# Side-chain replacements in an antibody Fv directed at Fis

## Sequences and site

The target is the gammaproteobacterial DNA-binding protein Fis: MASLEEMELDKHRETLRQDIDKLVDKYLREIEWSVPDVDEQRARELILAEIEQHVKTLRGGSSLTA

The starting Fv is: VH: QVQLLESGGKLVKPGGSLRLSCAASGFTDNNYRQIWIRQAPGKGLEWISYIGPLSGQKIYADSLMGRFTISRDNAKNSLYLQMNSLRTEDTAVYYCARYKVPILIGGLLTPLQIHWGQGTLVTVSS VL: DIVMTQSPLSLPVTPGEPASISCRSSQSLLYSNGKNYLEWYLQKPGQSPQLLIYLASNRASGVPDRFSGSGSGTDFTLKISRVEAEDAGVYYCMQRFDPKHTFGGGTKVEIK

Co-folded model of the target and the binder:
């Protein structure tokens, strides 16, 4: 049985994923603008790793990155 | 074995519009910075536009005054340049090019890899 | 935009003689990683440009060792130790320091 919170989140799951995509692209563009020889694949992975680390911190899981 | 081929260049009147295409073949991936460069008859090279490989960031030379739009379709391995409000000074051979930048890996610098098309002539005249 | 100024505009050279082409930028092309973002291209008659030198001093694949690049900051030089007939064409410097790349005006090398 889905909780009220789960049912409400279901209305927003696609938008939430799109917002994360936009966030990654925003910082990738910032790096591409500032660094003449950026490795775009590596920069994307670094951005994703930072997001993952912060999500773990928000959930209280920061020790998982050590 | 890799190839870039521009098409769409033709005679157009001032104020008109034209769309150039650049078809890529033989490339193993799409992780290239892609650019348009033009050369007016008897003149030098002028970089005009850029699109990034992942983010799709678009950058234009100020001289275009917002009249051109770069785009791509990775499924068709194609790069495009939409040119609007054409002027006689836009007369040029238009080249597409794509490149990978040097990256330091294990203390070794990878080379700059650049590939050019053959160019397509756009003539803007009454 | 970064303005790139080349000299000379035209350079007639006798086969076997050295040649030197200058490129000056309106601001430093030296990035904090110690690299100078300056490339040299050759455009032979009727052809697309071809890369000769990247990052000021590195020869591109297949480029003969008679071509060398040097310089840093705002002043760069392309040298050909012994010019050959096949070296005729227009040489361009280009900066890649700024996302809005710019070319020099070109130097036409003619073999006399």
């Amino acid at each position: 049985m889905a909780s009220l919170e789960e049912m409400e989140l279901d209305k927003h799951r696609e938008t939430l994923r799109q917002d994360i995509d936009k966030l990654v692209d925003k910082y990738l563009r910032e790096i591409e603008w500032s660094v003449p020889d950026v490795d775009e694949q590596r920069a994307r992975e670094l951005i994703l790793a930072e997001i993952e680390q912060h999500v773990k911190t928000l959930r209280g899981g920061s020790s998982l990155t050590a | 074995q890799v190839q870039l081929l521009e098409s769409g260049g033709k005679l157009v009147k001032p104020g008109g519009s034209l769309r150039l295409s650049c078809a890529a073949s033989g490339f193993t991936d799409n992780n290239y910075r892609q650019i348009w460069i033009r050369q007016a008859p008897g003149k030098g090279l002028e970089w005009i536009s850029y699109i990034g490989p992942l983010s799709g960031q678009k950058i234009y030379a100020d001289s275009l005054m917002g009249r051109f739009t770069i785009s791509r379709d990775n499924a068709k391995n194609s790069l495009y340049l939409q040119m609007n409000s054409l002027r006689t000074e836009d007369t040029a051979v238009y080249y597409c090019a794509r490149y990978k930048v040097p990256i330091l890996i294990g203390g070794l610098l990878t080379p700059l890899q650049i590939h050019w098309g053959q160019g397509t002539l756009v003539t803007v005249s009454s | 935009d970064i303005v790139m100024t080349q000299s000379p505009l035209s350079l007639p050279v006798t086969p076997g003689e050295p040649a030197s082409i200058s490129c000056r930028s309106s601001q430093s092309l030296l990035y904090s990683n110690g690299k100078n973002y300056l490339e040299w291209y050759l455009q032979k008659p009727g052809q697309s440009p071809q890369l000769l030198i990247y990052l000021a001093s590195n020869r591109a694949s297949g480029v003969p060792d008679r071509f060398s690049g040097s310089g840093s900051g705002t002043d760069f030089t392309l040298k050909i130790s012994r010019v050959e007939a096949e070296d005729a064409g227009v040489y361009y410097c280009m900066q890649r320091f700024d996302p809005k790349h710019t070319f020099g005006g070109g130097t036409k090398v003619e073999i006399k």

The site spans two Fis helices and the loop between them, Val35 to Asp39. It presents several acidic side chains alongside the nonpolar Leu28, Trp33 and Pro36. Antibody residues are marked VH or VL, all others belong to Fis, and numbering is sequential along each chain. However reasonable they look, the structures and binding effects here are computed, not measured.

The best design so far serves as the parent of each trial.

## The Fis loop and its flanks

Trial 1 puts alanine in place of VH Pro53 and phenylalanine in place of VL Tyr31. Predicted affinity increases, and this becomes the parent. VL Phe31 gives up a hydrogen bond to the Ser34 backbone but lies against Val35 as well as Pro36, a nonpolar surface suited to its ring. VH Ala53 only grazes Glu40, while VH Tyr50 gains a hydrogen bond to Glu32. Either replacement could be responsible.

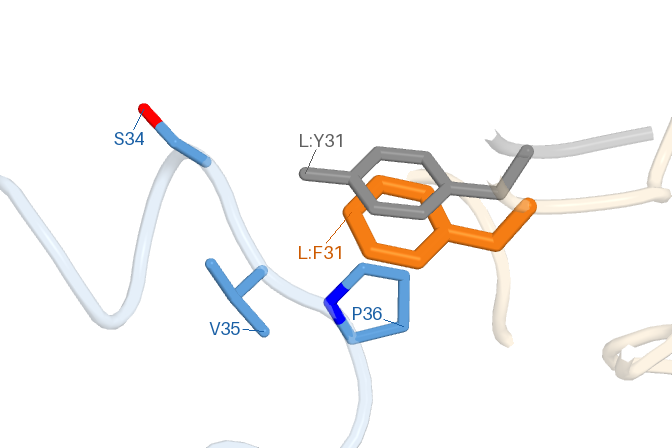
Phenylalanine in place of VL Tyr31 near Ser34, Val35 and Pro36, with the old side chain gray, the new one orange and Fis residues blue. Only one of the repeated predictions is pictured each time, with dashes for its possible hydrogen bonds; the text counts only contacts that most of the models share.

Trial 2 has proline in place of VH Val101, aspartate in place of VL Leu55 and threonine in place of VL Pro99. It ranks lower, with no reliable pose. In the parent, VH Val101 rests on Asp37 and VL Pro99 on Trp33. VL Leu55 brushes Asp37, so an aspartate there may be repelled.

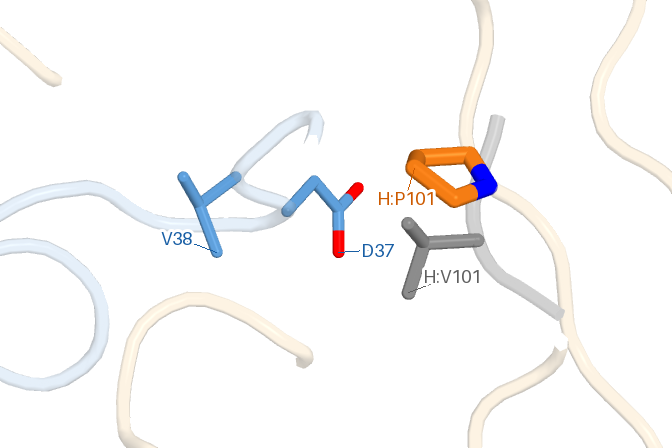
Proline in place of VH Val101, near Asp37 and Val38.

With valine in place of VH Tyr50 and phenylalanine in place of VH Ile103, trial 3 is a poorer predicted binder. Its placement is uncertain, but valine cannot supply the tyrosine's hydrogen bond to Glu32, and phenylalanine may fit poorly where isoleucine meets Asp39.

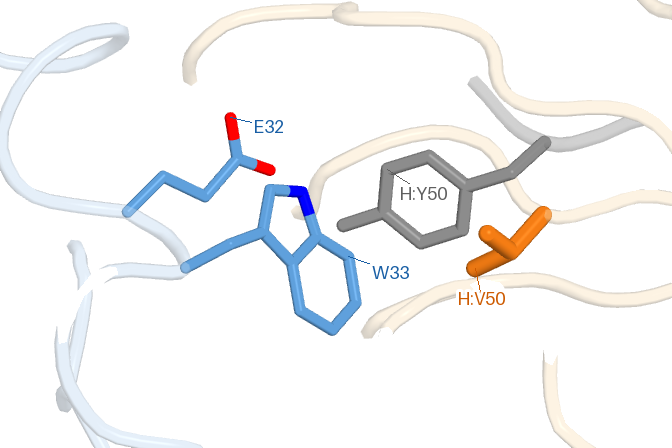
Valine in place of VH Tyr50, near Glu32 and Trp33.

Trial 4 introduces histidine in place of VH Gln57 and tyrosine in place of VL Phe31. Predicted affinity is lower. The tyrosine regains its bond to Ser34 and the histidine still contacts Arg29, but the VH Ser55 backbone loses its bond to Arg29. These contacts do not clearly explain the decline.

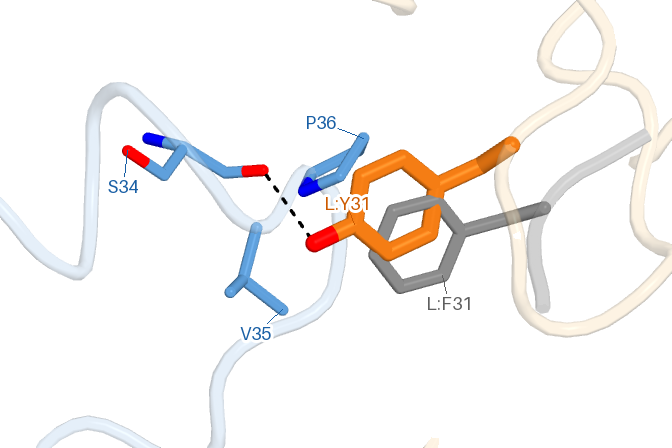
Tyrosine in place of VL Phe31, beside Ser34, Val35 and Pro36.

In trial 5, isoleucine in place of VH Asn31 and tryptophan in place of VH Arg33 are predicted to impair binding greatly. No dependable pose emerges. VH Asn31 has no stable contact in the parent, whereas VH Arg33 bonds to the Val38 backbone. A bulky, neutral ring probably suits these acidic surroundings less well.

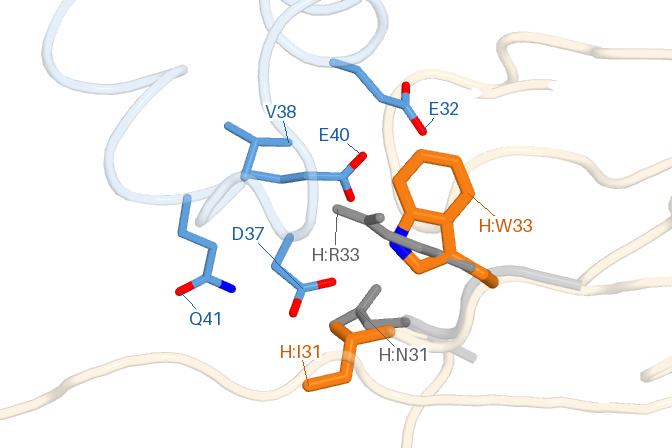
Tryptophan in place of VH Arg33 and isoleucine in place of VH Asn31, overlaid on the parent's pose near Glu32, Asp37, Val38, Glu40 and Gln41.

Trial 6 combines phenylalanine in place of VH Tyr50, proline in place of VL Tyr37 and leucine in place of VL Pro99. It ranks far lower and cannot be placed with confidence. The hydroxyl that bonds to Glu32 is gone, as is the ring covering Pro36 and Asp37. Proline might also distort the backbone.

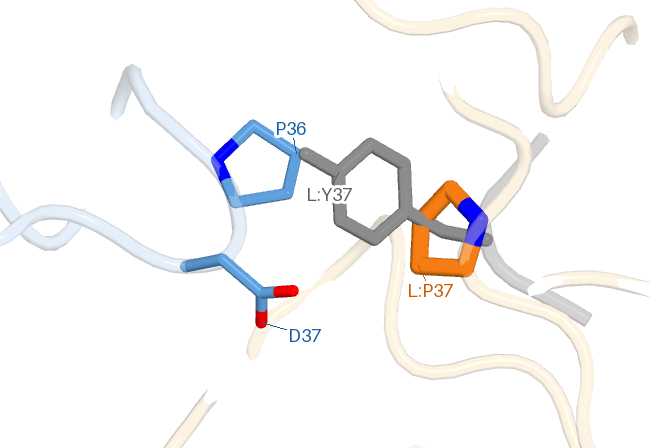
Proline in place of VL Tyr37, overlaid on the parent's pose near Pro36 and Asp37.

Trial 7 carries alanine in place of VH Leu54 and phenylalanine in place of VL Tyr37. Predicted affinity decreases, and the pose is unresolved. Alanine offers less surface to Glu40 and Gln41, and phenylalanine lacks a polar group to face Asp37. Either could contribute.

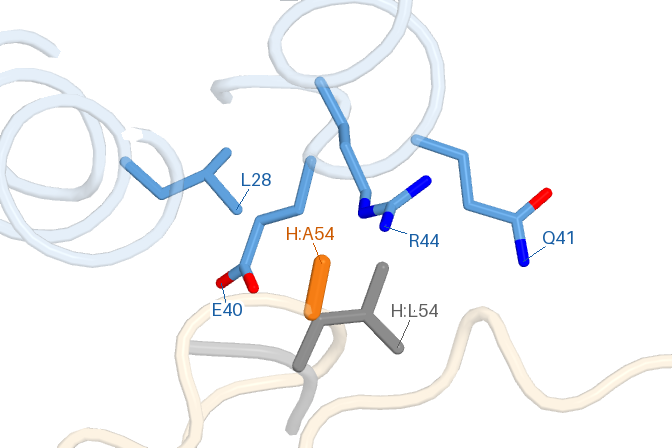
Alanine in place of VH Leu54, near Leu28, Glu40, Gln41 and Arg44.

## The helix bearing Glu32 and Trp33

Trial 8, with isoleucine in place of VL Phe97 and leucine in place of VL Pro99, is a better predicted binder and becomes the parent. VL Ile97, like the phenylalanine, hardly reaches Pro36. VL Leu99 leans on Glu32, where proline met Trp33, and the VH Ser55 backbone gains a bond to Glu40. Leucine's success in this company suggests that the other replacements drove the decline in trial 6.

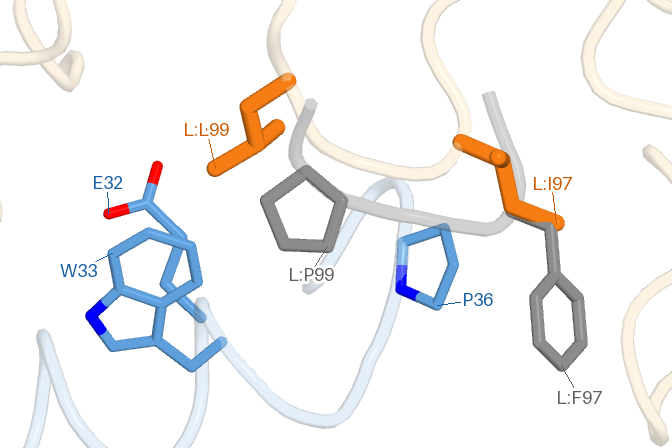
Leucine in place of VL Pro99 and isoleucine in place of VL Phe97, near Glu32, Trp33 and Pro36.

Trial 9 places tyrosine in place of VH Arg33, isoleucine in place of VH Ser55 and histidine in place of VL Arg96. Predicted affinity is much lower, without a trustworthy pose. Both arginines form salt bridges with Asp37 in the parent, and the serine bonds to Glu32. The variant probably leaves these carboxylates short of partners.

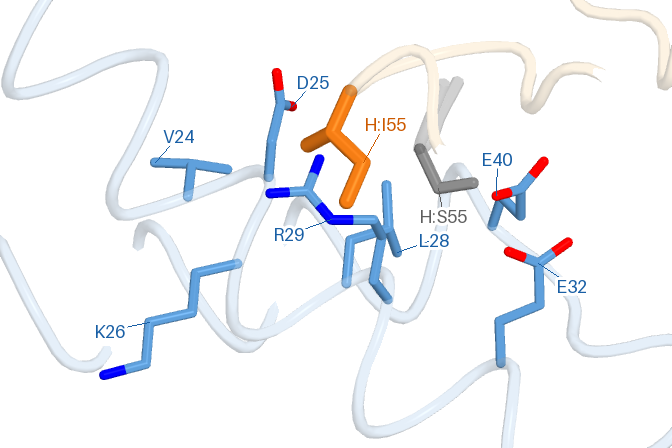
Isoleucine in place of VH Ser55, overlaid on the parent's pose near Val24, Asp25, Lys26, Leu28, Arg29, Glu32 and Glu40.

Histidine in place of VH Gln57 and threonine in place of VH Val101 make trial 10 a much poorer predicted binder. Histidine keeps the contacts with Arg29 and Trp33 but loses glutamine's bond to Glu32. Threonine stays on Asp37 and adds a bond to the Val38 backbone. Together with trial 4, this hints that a rigid ring is unsuitable at VH 57, although the contacts hardly account for so large a drop.

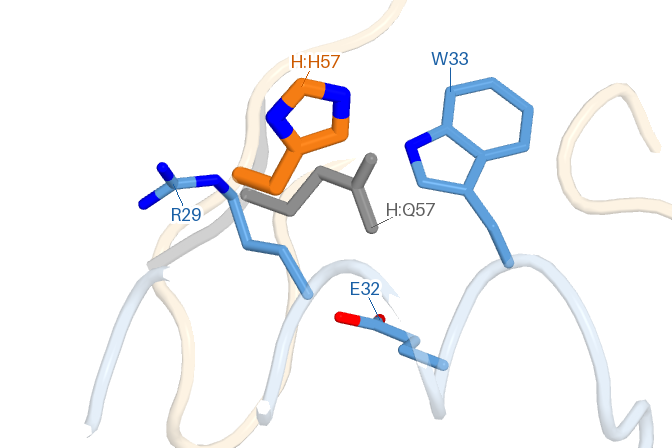
Histidine in place of VH Gln57, beside Arg29, Glu32 and Trp33.

Trial 11 has glutamate in place of VH Ser55 and lysine in place of VH Pro102. It ranks far lower and has no well-defined pose. The proline is marginal to Asp37, but the serine sits close to Glu32 and Glu40, where a larger, negative side chain would plausibly be crowded and repelled.

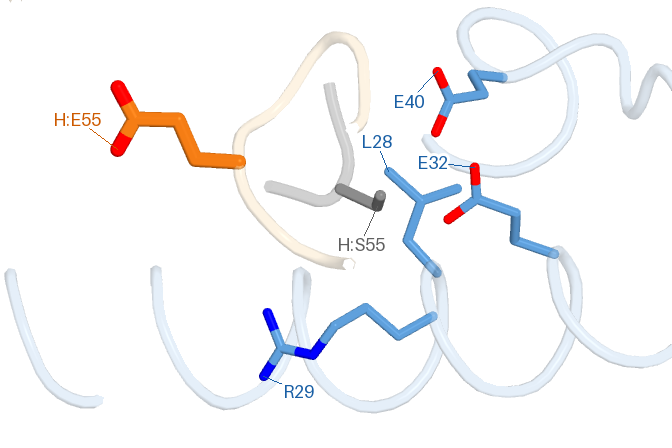
Glutamate in place of VH Ser55, overlaid on the parent's pose near Leu28, Arg29, Glu32 and Glu40.

## The surface around Glu40

In trial 12, phenylalanine in place of VH Leu54 and serine in place of VH Ile59 are predicted to impair binding. The ring keeps leucine's contacts and extends to Arg44, but serine no longer holds Trp33, and VH Gln57 loses its bond to Glu32. Uncovering the tryptophan may outweigh the added packing.

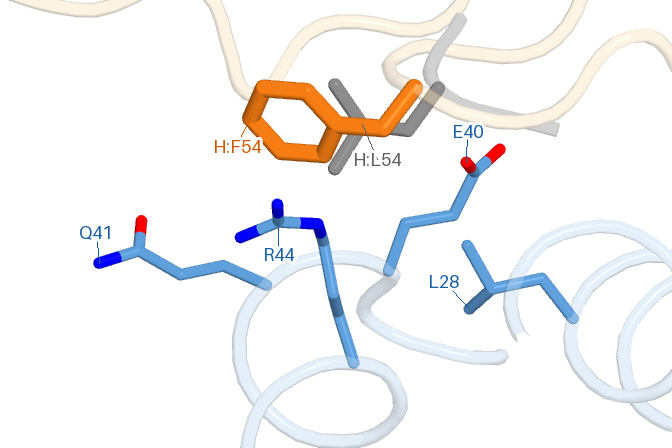
Phenylalanine in place of VH Leu54, near Leu28, Glu40, Gln41 and Arg44.

With valine in place of VH Leu54 and lysine in place of VH Pro102, trial 13 ranks lower. Valine retains Glu40 and Gln41 and adds Leu28, while VH Ser55 slips off Arg29. The lysine finds no lasting partner. Its milder showing here suggests that glutamate contributed to the steep fall in trial 11.

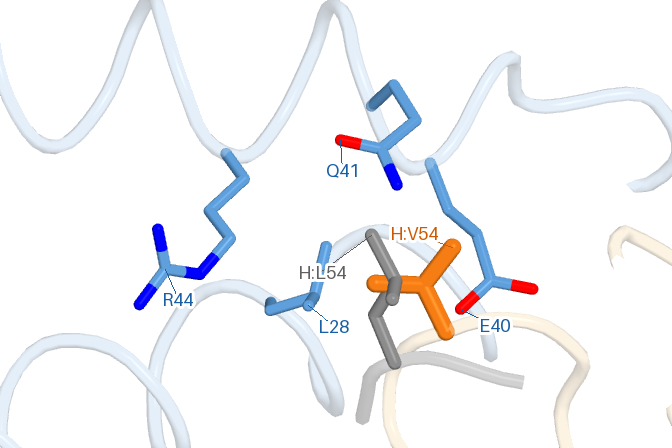
Valine in place of VH Leu54, near Leu28, Glu40, Gln41 and Arg44.

Trial 14 brings tyrosine in place of VH Arg33, arginine in place of VH Tyr50 and tryptophan in place of VL Ile97. Predicted affinity decreases sharply, leaving the pose in doubt. The VH 33 salt bridge to Asp37 and the tyrosine on Glu32 are both removed, and tryptophan adds bulk near Pro36. Positive charge at VH 50 does not appear to compensate.

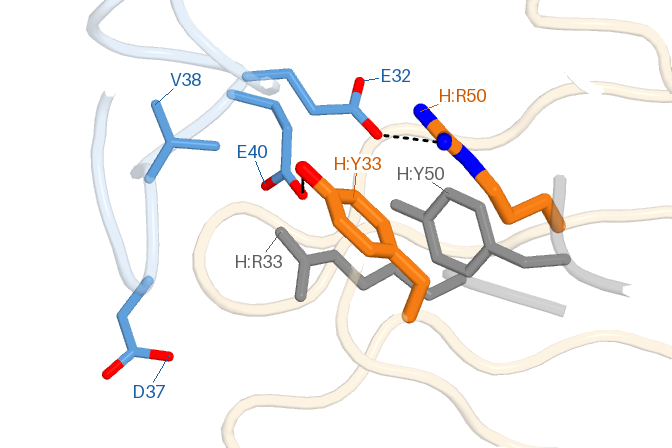
Tyrosine in place of VH Arg33 and arginine in place of VH Tyr50, near Glu32, Asp37, Val38 and Glu40.

Trial 15 pairs threonine in place of VH Tyr50 with valine in place of VH Leu54. Predicted affinity is lower. Threonine loses Glu32, presumably being too short to reach it. Valine behaves as in trial 13, and VH Ser55 again leaves Arg29.

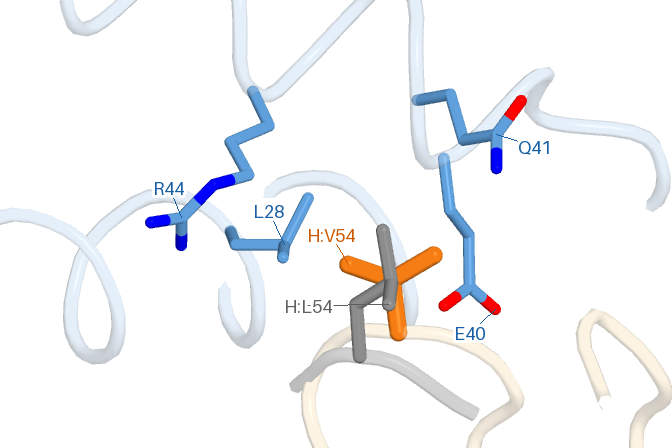
Valine in place of VH Leu54, shown with Leu28, Glu40, Gln41 and Arg44.

## The helices facing CDR-H1 and CDR-H2

Trial 16 has lysine in place of VH Arg33, asparagine in place of VH Gly56 and methionine in place of VH Gln57. It is predicted to improve binding and becomes the parent. Lysine trades the Asp37 salt bridge for bridges to Glu32 and Glu40, and bonds to the Val38 backbone. Asparagine contacts Asp25, which glycine did not. Methionine forgoes glutamine's hydrogen bonds and lies along Arg29, Glu32 and Trp33, perhaps helped by its flexibility. VH Asn31 also engages Asp39 and Gln41. The individual contributions cannot be separated.

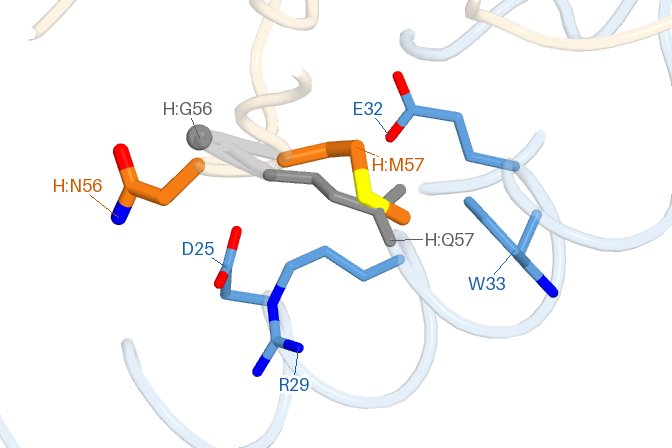
Methionine in place of VH Gln57 and asparagine in place of VH Gly56, near Asp25, Arg29, Glu32 and Trp33.

Trial 17, with glycine in place of VH Asn31 and proline in place of VL Leu99, ranks lower. Proline contacts Trp33, as leucine does in this parent. Glycine loses the hydrogen bonds to Asp39 and the Gln41 backbone, which is the likelier cost. Packing on Glu40 and Asp25 also loosens.

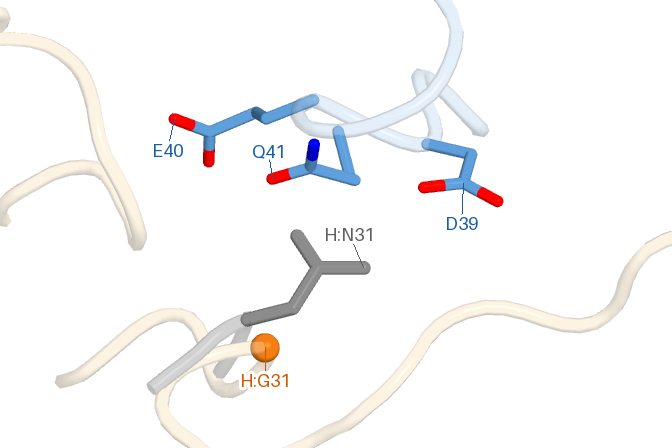
Glycine in place of VH Asn31, near Asp39, Glu40 and Gln41.

## The interface as a whole

The best design comes from trial 16 and also carries the replacements of trials 1 and 8. It is a far better predicted binder than the starting Fv, with a confidently modelled interface.

Its sequence is: VH: QVQLLESGGKLVKPGGSLRLSCAASGFTDNNYKQIWIRQAPGKGLEWISYIGALSNMKIYADSLMGRFTISRDNAKNSLYLQMNSLRTEDTAVYYCARYKVPILIGGLLTPLQIHWGQGTLVTVSS VL: DIVMTQSPLSLPVTPGEPASISCRSSQSLLFSNGKNYLEWYLQKPGQSPQLLIYLASNRASGVPDRFSGSGSGTDFTLKISRVEAEDAGVYYCMQRIDLKHTFGGGTKVEIK

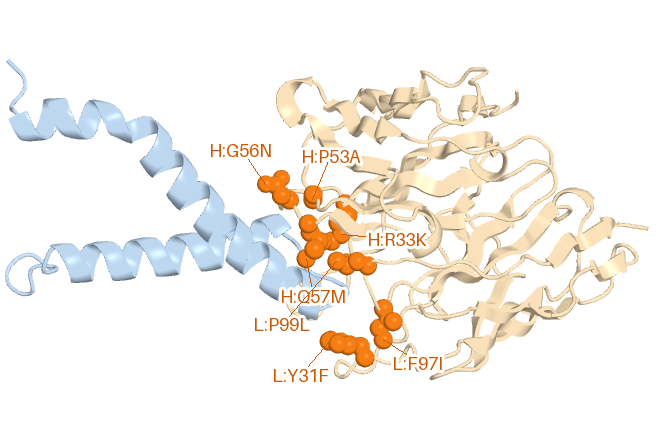
The final complex, with Fis pale blue, the Fv pale orange and side chains that differ from the start as orange spheres.

The predictions favor positive or hydrogen-bonding partners for the acidic residues of Fis. VH Lys33 bridges Glu32 and Glu40, VL Arg96 pairs with Asp37, and VH Asn31 serves Asp39 and Gln41. Glu32 also takes the hydroxyls of the long VH Tyr50 and the small VH Ser55, while VH Asn56 reaches Asp25.

Around this polar center, the models favor nonpolar cover. VH Met57, VH Ile59 and VL Leu99 meet Trp33, and the rings of VL Phe31 and VL Tyr37 lie over Pro36. VH Ala53 and VH Leu54 rest on Glu40, and VH Val101 and VH Ile103 line the loop.

The predictions disfavor aromatics at VH 33, bulk or negative charge at VH 55, histidine at VH 57, and loss of VH Tyr50, VH Leu54 or VL Tyr37. Because every trial combines replacements, each preference remains an inference.